A tryptophan, with its broad aromatic ring, is the most distinctive residue of the site examined here. It sits on a strand of the target, a DUF4288 domain-containing protein from Pedobacter (the sequence may be just one domain of it).

Target: MKSKTFKLYYIMKWFAVKYIFRIISGEGKHSPQFDEQTRLLLSADKLNAFEKARSLAGQLNKSFRNRFGDLVSWKFVEIVEINEVANPEDGVEINSTIIEPENVTGFLEEIRLKKNYLSENTLSLNF

Starting design, a 77-residue minibinder: DEEFFKMLAKQLRFMNPEDQFQTAQEIVNAFIKHGVDLEDIKEFFEEMLKYFEENGEEDIAKTVREFLKLLEALMKQ

Backbone model:
């Protein structure tokens, strides 16, 4: 088992693929919302991973009716990132993005707000 | 490796059975391309099946069982 799994990791790779979906509620008359999903796909190389990711996008579309009876649906927009990742384990880097903001103070405040949201909701996510 | 099968299950859950089969075929093709014989490939899928059965991945397990039957049939030719 271990040796066969190691061999596969040398010939098949994991790719972190970032999908963008538009969320449509009702007849699309609400402010546009977008969902950014990063998913792992097993593939031999980056080109194959991209083609595979696009072919699977339709199976990632979802919909449900909310409590008002409105249809809420995800519609695939595009794949915007593909990165090879090391074999999944604690501490593995899934993605890295270098950002050069034009307004550093505004960027840091946005980060502070995201950190505060995460801190306030951590217990609700631990279940 | 348990972590590998765990991550693979996460990918396979949103796929229909046909795409699950295609993923299995991709794995077999990669093994064959790198010189792994069919008996070792079969053992890999048997370990995968055992993991999925033990961890409640019954829909995926069903697909792997069907794929193993195909693989075994090909090995007899």
């Amino acid at each position: 088992m271990k040796s066969k799994t190691f061999k596969l990791y040398y010939i098949m790779k994991w790719f972190a693929v970032k999908y963008i979906f538009r969320i449509i509620s009702g007849e699309g008359k609400h402010s546009p919302q977008f969902d950014e999903q990063t998913r792992l796909l097993l593939s031999a190389d980056k080109l194959n991973a991209f083609e595979k990711a696009r072919s699977l996008a339709g199976q990632l579309n979802k919909s449900f009716r909310n409590r008002f009876g409105d249809l809420v649906s995800w519609k695939f927009v595009e794949i915007v990132e593909i990165n090879e990742v090391a074999n999944p384990e604690d501490g593995v880097e899934i993605n890295s993005t270098i950002i050069e903001p034009e307004n550093v103070t505004g960027f840091l405040e946005e980060i502070r707000l995201k950190k505060n949201y995460l801190s306030e909701n951590t217990l609700s996510l631990n279940f | 490796d348990e972590e590998f099968f765990k991550m693979l299950a996460k990918q396979l859950r949103f796929m229909n059975p046909e795409d699950q089969f295609q993923t299995a075929q991709e794995i077999v093709n990669a093994f064959i391309k790198h010189g792994v014989d069919l008996e070792d490939i079969k053992e890999f899928f048997e370990e995968m099946l055992k993991y999925f059965e033990e961890n409640g991945e019954e829909d995926i397990a069903k697909t792997v069982r069907e794929f193993l039957k195909l693989l075994e049939a090909l090995m007899k030719q």

All structures and outcomes here are computed by a prediction model, not measured. Each mutant is built on the running best and compared with it, and its replacements carry forward only if it does better.

## Mutant 1: F4→L/M7→F

Both replacements lie in the binder's first helix. The starting design has no reliable placement on the target, so the old residues have no known partners.

For predicted binding to the target, F4→L/M7→F is detrimental. The mutant has no reliable placement either, leaving no contacts to explain the decline.

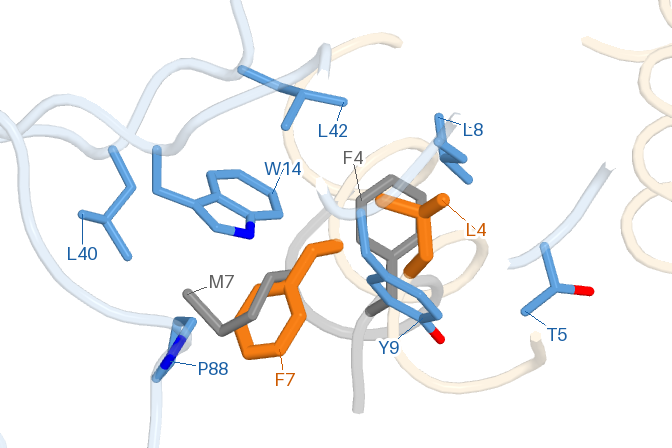
F4→L/M7→F near target L8, Y9, W14 and P88, with old side chains in gray, new ones in orange and target residues in blue. Only one of the repeated predictions is pictured each time, with dashes for its possible hydrogen bonds; the text follows the consensus of the predictions, so the two can differ.

## Mutant 2: D19→Q/T23→M

These positions are a turn apart in the binder's second helix, again without known partners.

D19→Q/T23→M on the target: a probable improvement in the model, and the new running best. A credible complex appears. Binder Q19 hydrogen-bonds to target Q59 and the backbone of S55, while binder M23 packs against target L42. The longer side chains plausibly supply polar and hydrophobic anchors, though their contributions can't be separated.

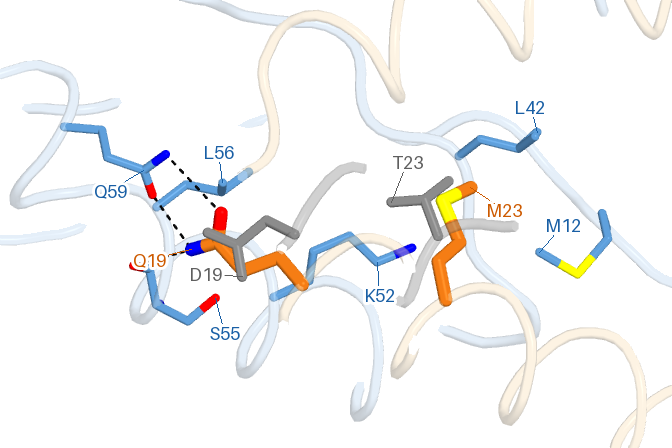
D19→Q/T23→M with target L42, S55 and Q59.

## Mutant 3: F14→V/E47→R

Binder F14, in the first helix, rests on target L56 and L60, and its backbone hydrogen-bonds to target Q59. Binder E47, in the third helix, touches target K4.

The predicted grip of the F14→V/E47→R variant loosens, and its placement becomes uncertain. Valine may be too short to cover the leucines, and arginine may be repelled by the lysine.

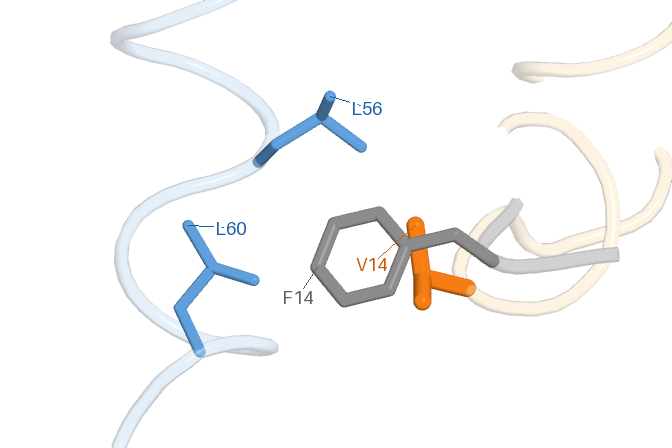
F14→V with target L56 and L60.

## Mutant 4: D1→Q

The binder's first residue, just ahead of its first helix, lies against target T5.

Carrying D1→Q, the modelled complex appears as stable as the running best. Binder Q1 packs on target Y9 and hydrogen-bonds to it through the backbone, while binder F44 picks up target T5. A flexible chain end can probably trade partners at little cost.

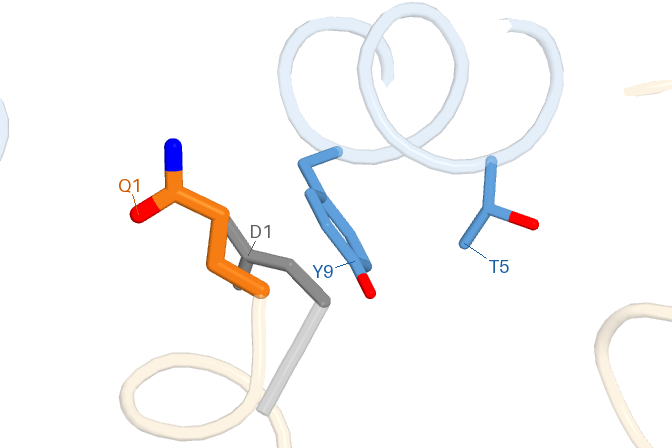
D1→Q with target T5 and Y9.

## Mutant 5: F14→Y/D40→E

Binder F14 covers target L56 and L60, while binder D40, in the third helix, grazes target K4.

F14→Y/D40→E seems to diminish predicted affinity. Binder E40 now packs on target K4, but binder Y14 leaves both leucines and keeps only its backbone bond to target Q59. Binder E26 also loses target N48. Tyrosine's hydroxyl may suit the greasy patch poorly, although it isn't tested alone.

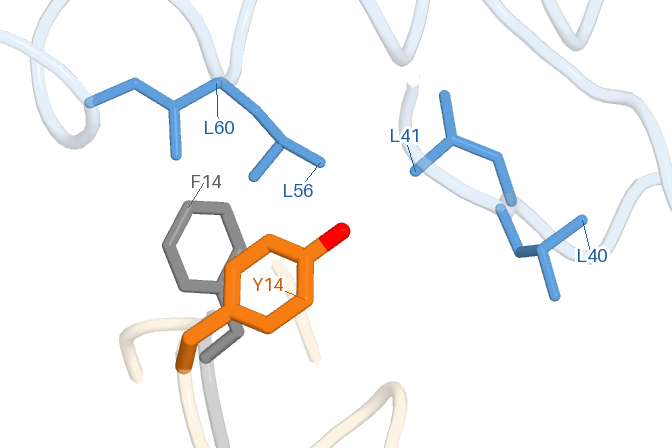
F14→Y with target L41, L56 and L60.

## Mutant 6: F14→K/M15→D/A30→E

Besides binder F14 on its leucines, this mutant alters M15, a loop residue touching target K52 and L56, and A30, which meets target I11 from the second helix.

For predicted binding, F14→K/M15→D/A30→E is severely detrimental, and no dependable complex remains. Each replacement puts a charge where there was nonpolar packing, and stripping water from such charges is probably costly.

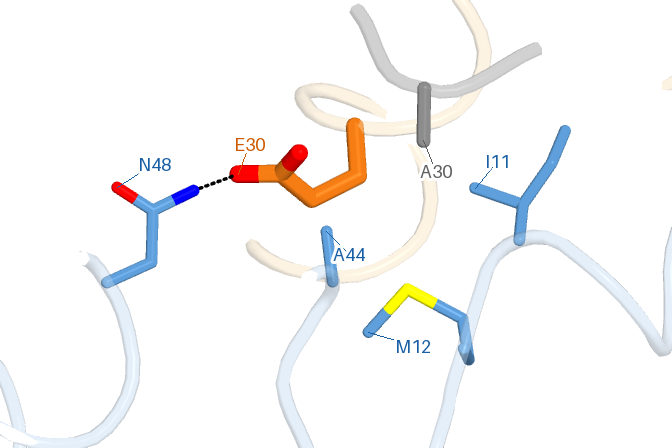
A30→E with target I11, M12 and A44.

## Mutant 7: E3→I/M7→L/I27→M

In the binder's first helix, E3 has no consistent partner and M7 lies on the target's tryptophan, W14. Binder I27, in the second helix, touches target M12.

E3→I/M7→L/I27→M on the target: a probable improvement by prediction, so all three carry forward. Binder L7 spans target W14 and P88, binder I3 brushes P88, and binder M27 keeps target M12. Binder D1 gains target Y9 and binder F31 gains M12, though binder F4 loses target L8 and binder Q19 its bond to target S55. Wider hydrophobic coverage around the tryptophan and proline may explain the gain.

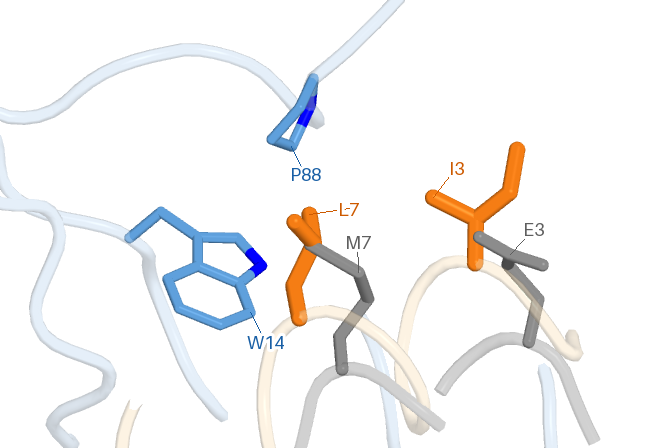
M7→L and E3→I with target W14 and P88.

## Mutant 8: F14→M

Binder F14 still packs on target L56 and L60, with its backbone bonded to target Q59.

The modelled grip of the F14→M variant neither tightens nor loosens. Binder M14 keeps only target L60, while binder Q19 regains the backbone of target S55. This lone replacement suggests that a flexible hydrophobic chain can stand in for the ring.

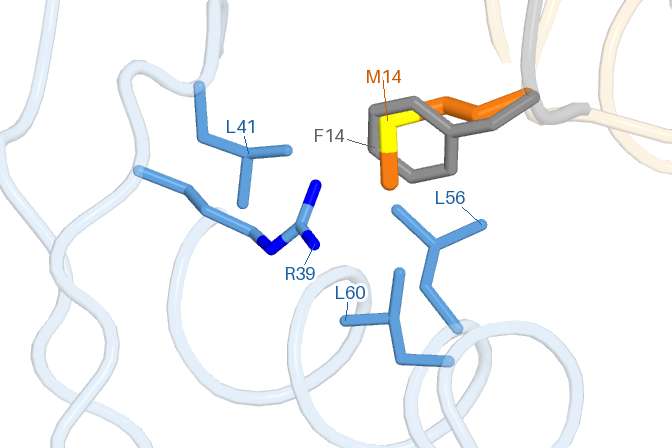
F14→M with target L56 and L60.

## Mutant 9: D1→E/A30→F/E47→G

Binder D1 packs on and hydrogen-bonds to target Y9. Binder A30 lightly touches target I11, M12 and A44, and binder E47 hydrogen-bonds to target T5.

Carrying D1→E/A30→F/E47→G, the predicted complex appears far less stable than the running best. Binder F30 presses on all the alanine's neighbours, E1 keeps packing without the hydrogen bond, and G47 loses contact. Some new contacts form elsewhere, but binder E26 stops packing on target S43 and A44, and binder F14 leaves target L56. The new ring may displace the second helix, and glycine may weaken the third.

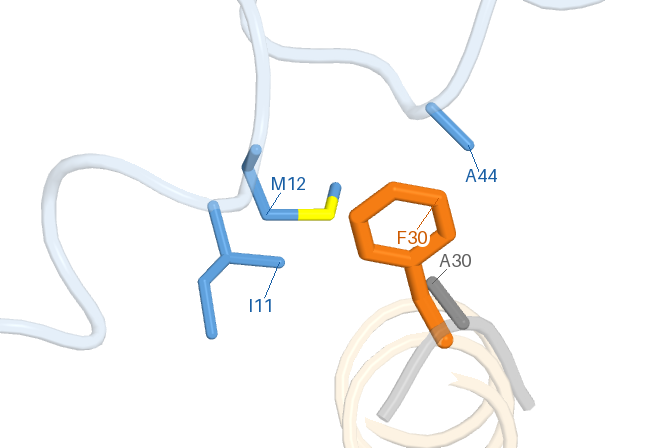
A30→F with target I11, M12 and A44.

## Mutant 10: D1→Q/Q11→R

Binder D1 sits on target Y9. Binder Q11, in the first helix, packs on target L41 and L42 and hydrogen-bonds to the backbone of L42.

D1→Q/Q11→R seems to diminish predicted affinity sharply, and the model can no longer place the binder reliably. Since D1→Q was neutral on an earlier background, arginine is the likelier cause. It may be too long and too charged to fit against the target's strand.

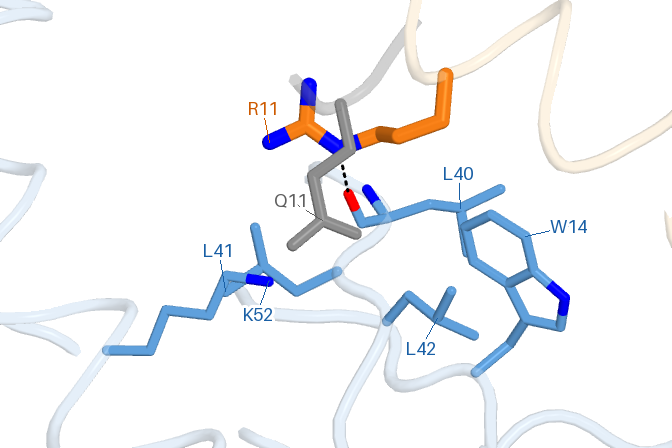
Q11→R with target W14, L41 and L42.

## Mutant 11: F14→L/E26→Y/E47→M

Binder E26, in the second helix, packs on target S43, A44 and N48, hydrogen-bonds to S43 and the A44 backbone, and forms a salt bridge with K52. Binder F14 covers target L56 and L60, and binder E47 bonds to target T5.

For predicted binding, F14→L/E26→Y/E47→M is neutral. Binder Y26 gives up the salt bridge and the S43 bond, but keeps the rest, adds target M12 and hydrogen-bonds to N48. Binder L14 holds target L60, and binder M47 touches target M1 and T5. The new contacts may offset the lost ones.

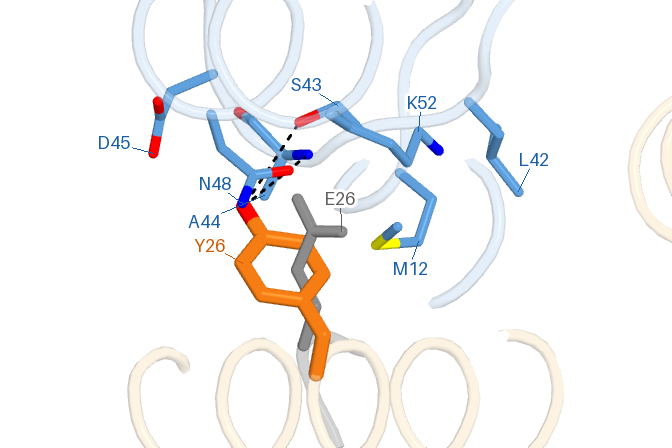
E26→Y with target M12, S43, A44, N48 and K52.

## Mutant 12: A73→E

Binder A73, in the fourth helix, has no lasting contact with the target.

A73→E on the target: a probable wash in the model. The glutamate finds no partner either, which likely explains why its charge is tolerated.

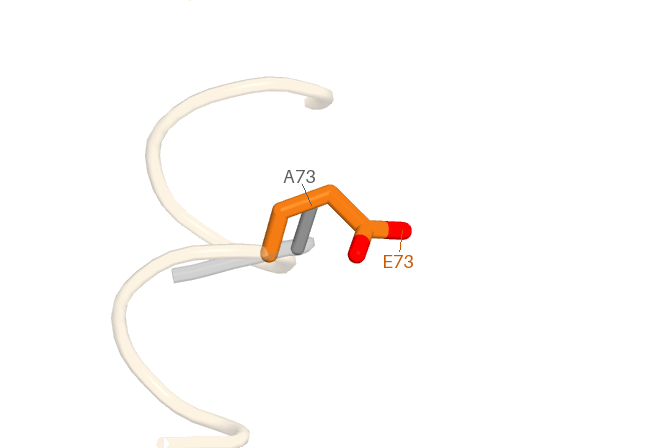
A73→E, with no target residue close enough to be drawn.

## Mutant 13: L7→M/Q19→N/I60→L

Binder L7 packs on target W14 and P88, and binder Q19 hydrogen-bonds to target Q59. Binder I60, in the fourth helix, has no steady partner.

The computed grip of the L7→M/Q19→N/I60→L variant loosens. Binder M7 keeps the same neighbours and binder L60 stays out of contact, but binder N19 trades its hydrogen bond for packing on target L56. Target Q59 also shifts from the backbone of binder F14 to that of N16. Asparagine may be too short to do glutamine's job.

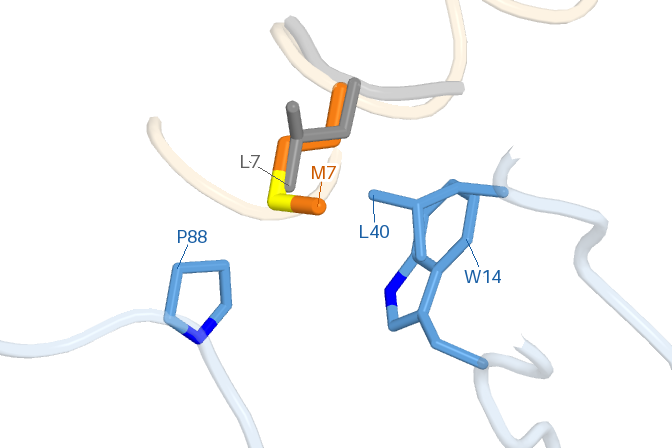
L7→M with target W14, L40 and P88.

## Mutant 14: L7→I/Q19→F/E26→D

Binder L7 lies on target W14 and P88, binder Q19 bonds to target Q59, and binder E26 engages target S43, A44, N48 and K52.

Carrying L7→I/Q19→F/E26→D, the modelled complex appears less stable than the running best. Binder I7 keeps its partners, F19 only packs on target L56, and D26 retains just target K52, salt bridge included. Binder Q11 also loses its bond to target L42. Set beside the tolerated tyrosine, this hints that reach matters more than charge at binder position 26, though the other replacements may contribute.

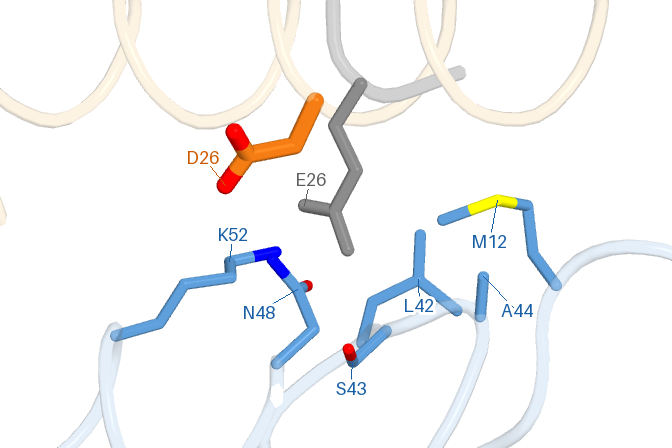
E26→D with target S43, A44, N48 and K52.

## Mutant 15: F14→M/V28→K/E66→Q

Binder F14 sits on target L56 and L60. Binder V28 (second helix) and E66 (fourth helix) make no steady target contact.

F14→M/V28→K/E66→Q seems to enhance predicted affinity and becomes the running best. Binder M14 now reaches both leucines, binder I3 settles on target P88, and binder F4 gains target L8 and W14. Binder D1 leaves target Y9, and binder F31 leaves target M12. F14→M alone was neutral, so the other replacements probably help indirectly, as neither touches the target.

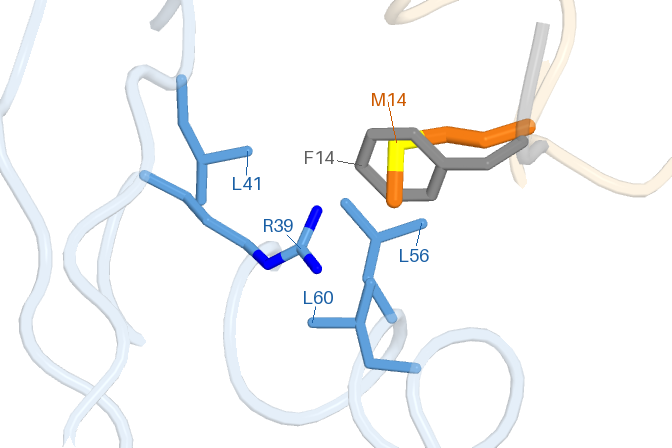
F14→M with target R39, L41, L56 and L60.

## Mutant 16: F4→L/N16→H

Binder F4 nestles among target L8, Y9, W14 and L42, while the binder's loop residue N16 skims target Q59.

For predicted binding, F4→L/N16→H is neutral. Binder L4 swaps target L42 for T5, binder L8 takes up L42, and binder H16 packs on target Q59. The hydrophobic cluster seems able to rearrange around a smaller side chain.

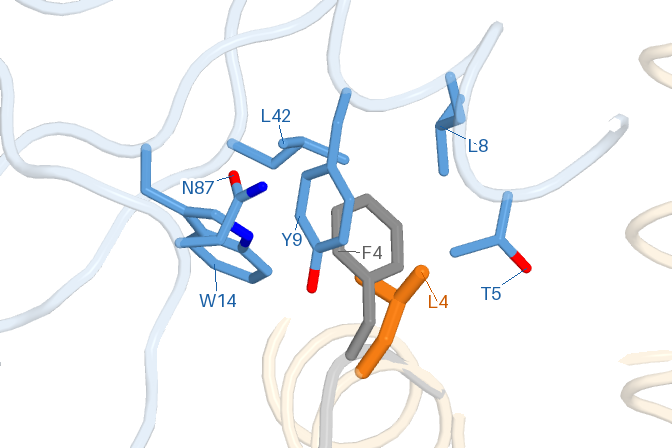
F4→L with target L8, Y9, W14 and L42.

## Mutant 17: I60→L

Binder I60, in the fourth helix, has no regular target partner.

I60→L on the target: a probable improvement in the model, and it is kept. The leucine makes no steady contact either, yet binder D1, F4 and L8 gain target Y9, N87 and L42, respectively. Leucine favors helices more than isoleucine does and may adjust the binder's own packing. The result also suggests that mutant 13 suffered from its other replacements.

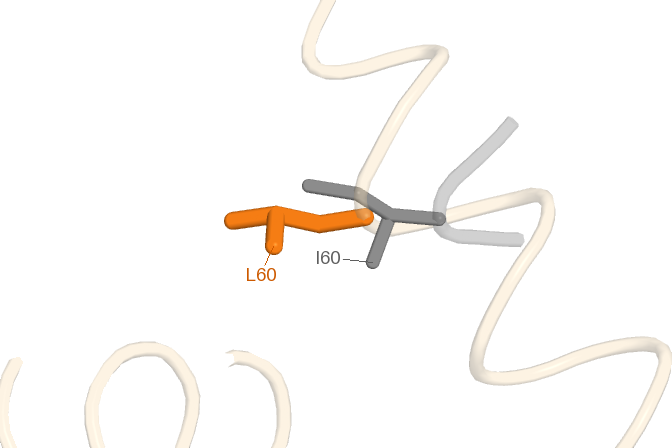
I60→L, with no target residue near enough to be drawn.

## What the target wants

Mutant 17 is the best design overall, with a confidently modelled interface and far better predicted binding than the start. It carries E3→I/M7→L/F14→M/D19→Q/T23→M/I27→M/V28→K/I60→L/E66→Q.

Final design: DEIFFKLLAKQLRMMNPEQQFQMAQEMKNAFIKHGVDLEDIKEFFEEMLKYFEENGEEDLAKTVRQFLKLLEALMKQ

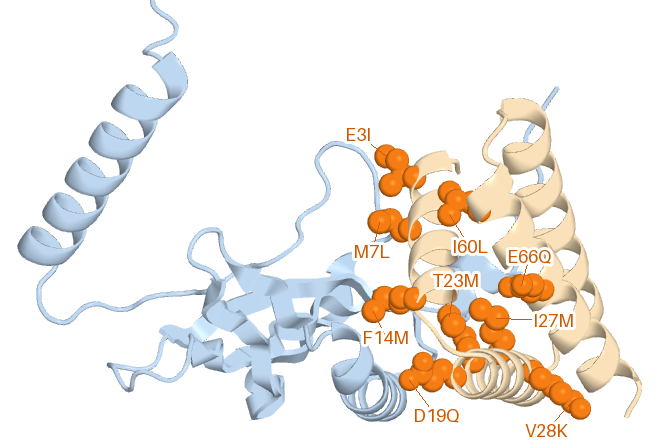
The whole final complex, with the target in pale blue, the binder in pale orange and side chains that differ from the start as orange spheres.

The predictions favor a broad hydrophobic face. Binder I3, F4, L7 and L8 cover the area around target W14 and P88, and binder M23 joins them at target L42. Binder M27, F31 and F44 extend the packing across target L8 and its neighbours. Binder positions 14 and 15 suit long nonpolar side chains beside target L56 and L60.

They also favor polar side chains of the right length: glutamine at binder 11 for the target L42 backbone, glutamine at 19 for target S55 and Q59, and glutamate, or perhaps tyrosine, at 26 for target S43, A44 and N48.

The warnings are more tentative, since they come from combined replacements. The predictions disfavor arginine at binder 11, charges at 14 and 15, valine or tyrosine at 14, asparagine or phenylalanine at 19, aspartate at 26, bulk or charge at 30, and glycine or arginine at 47.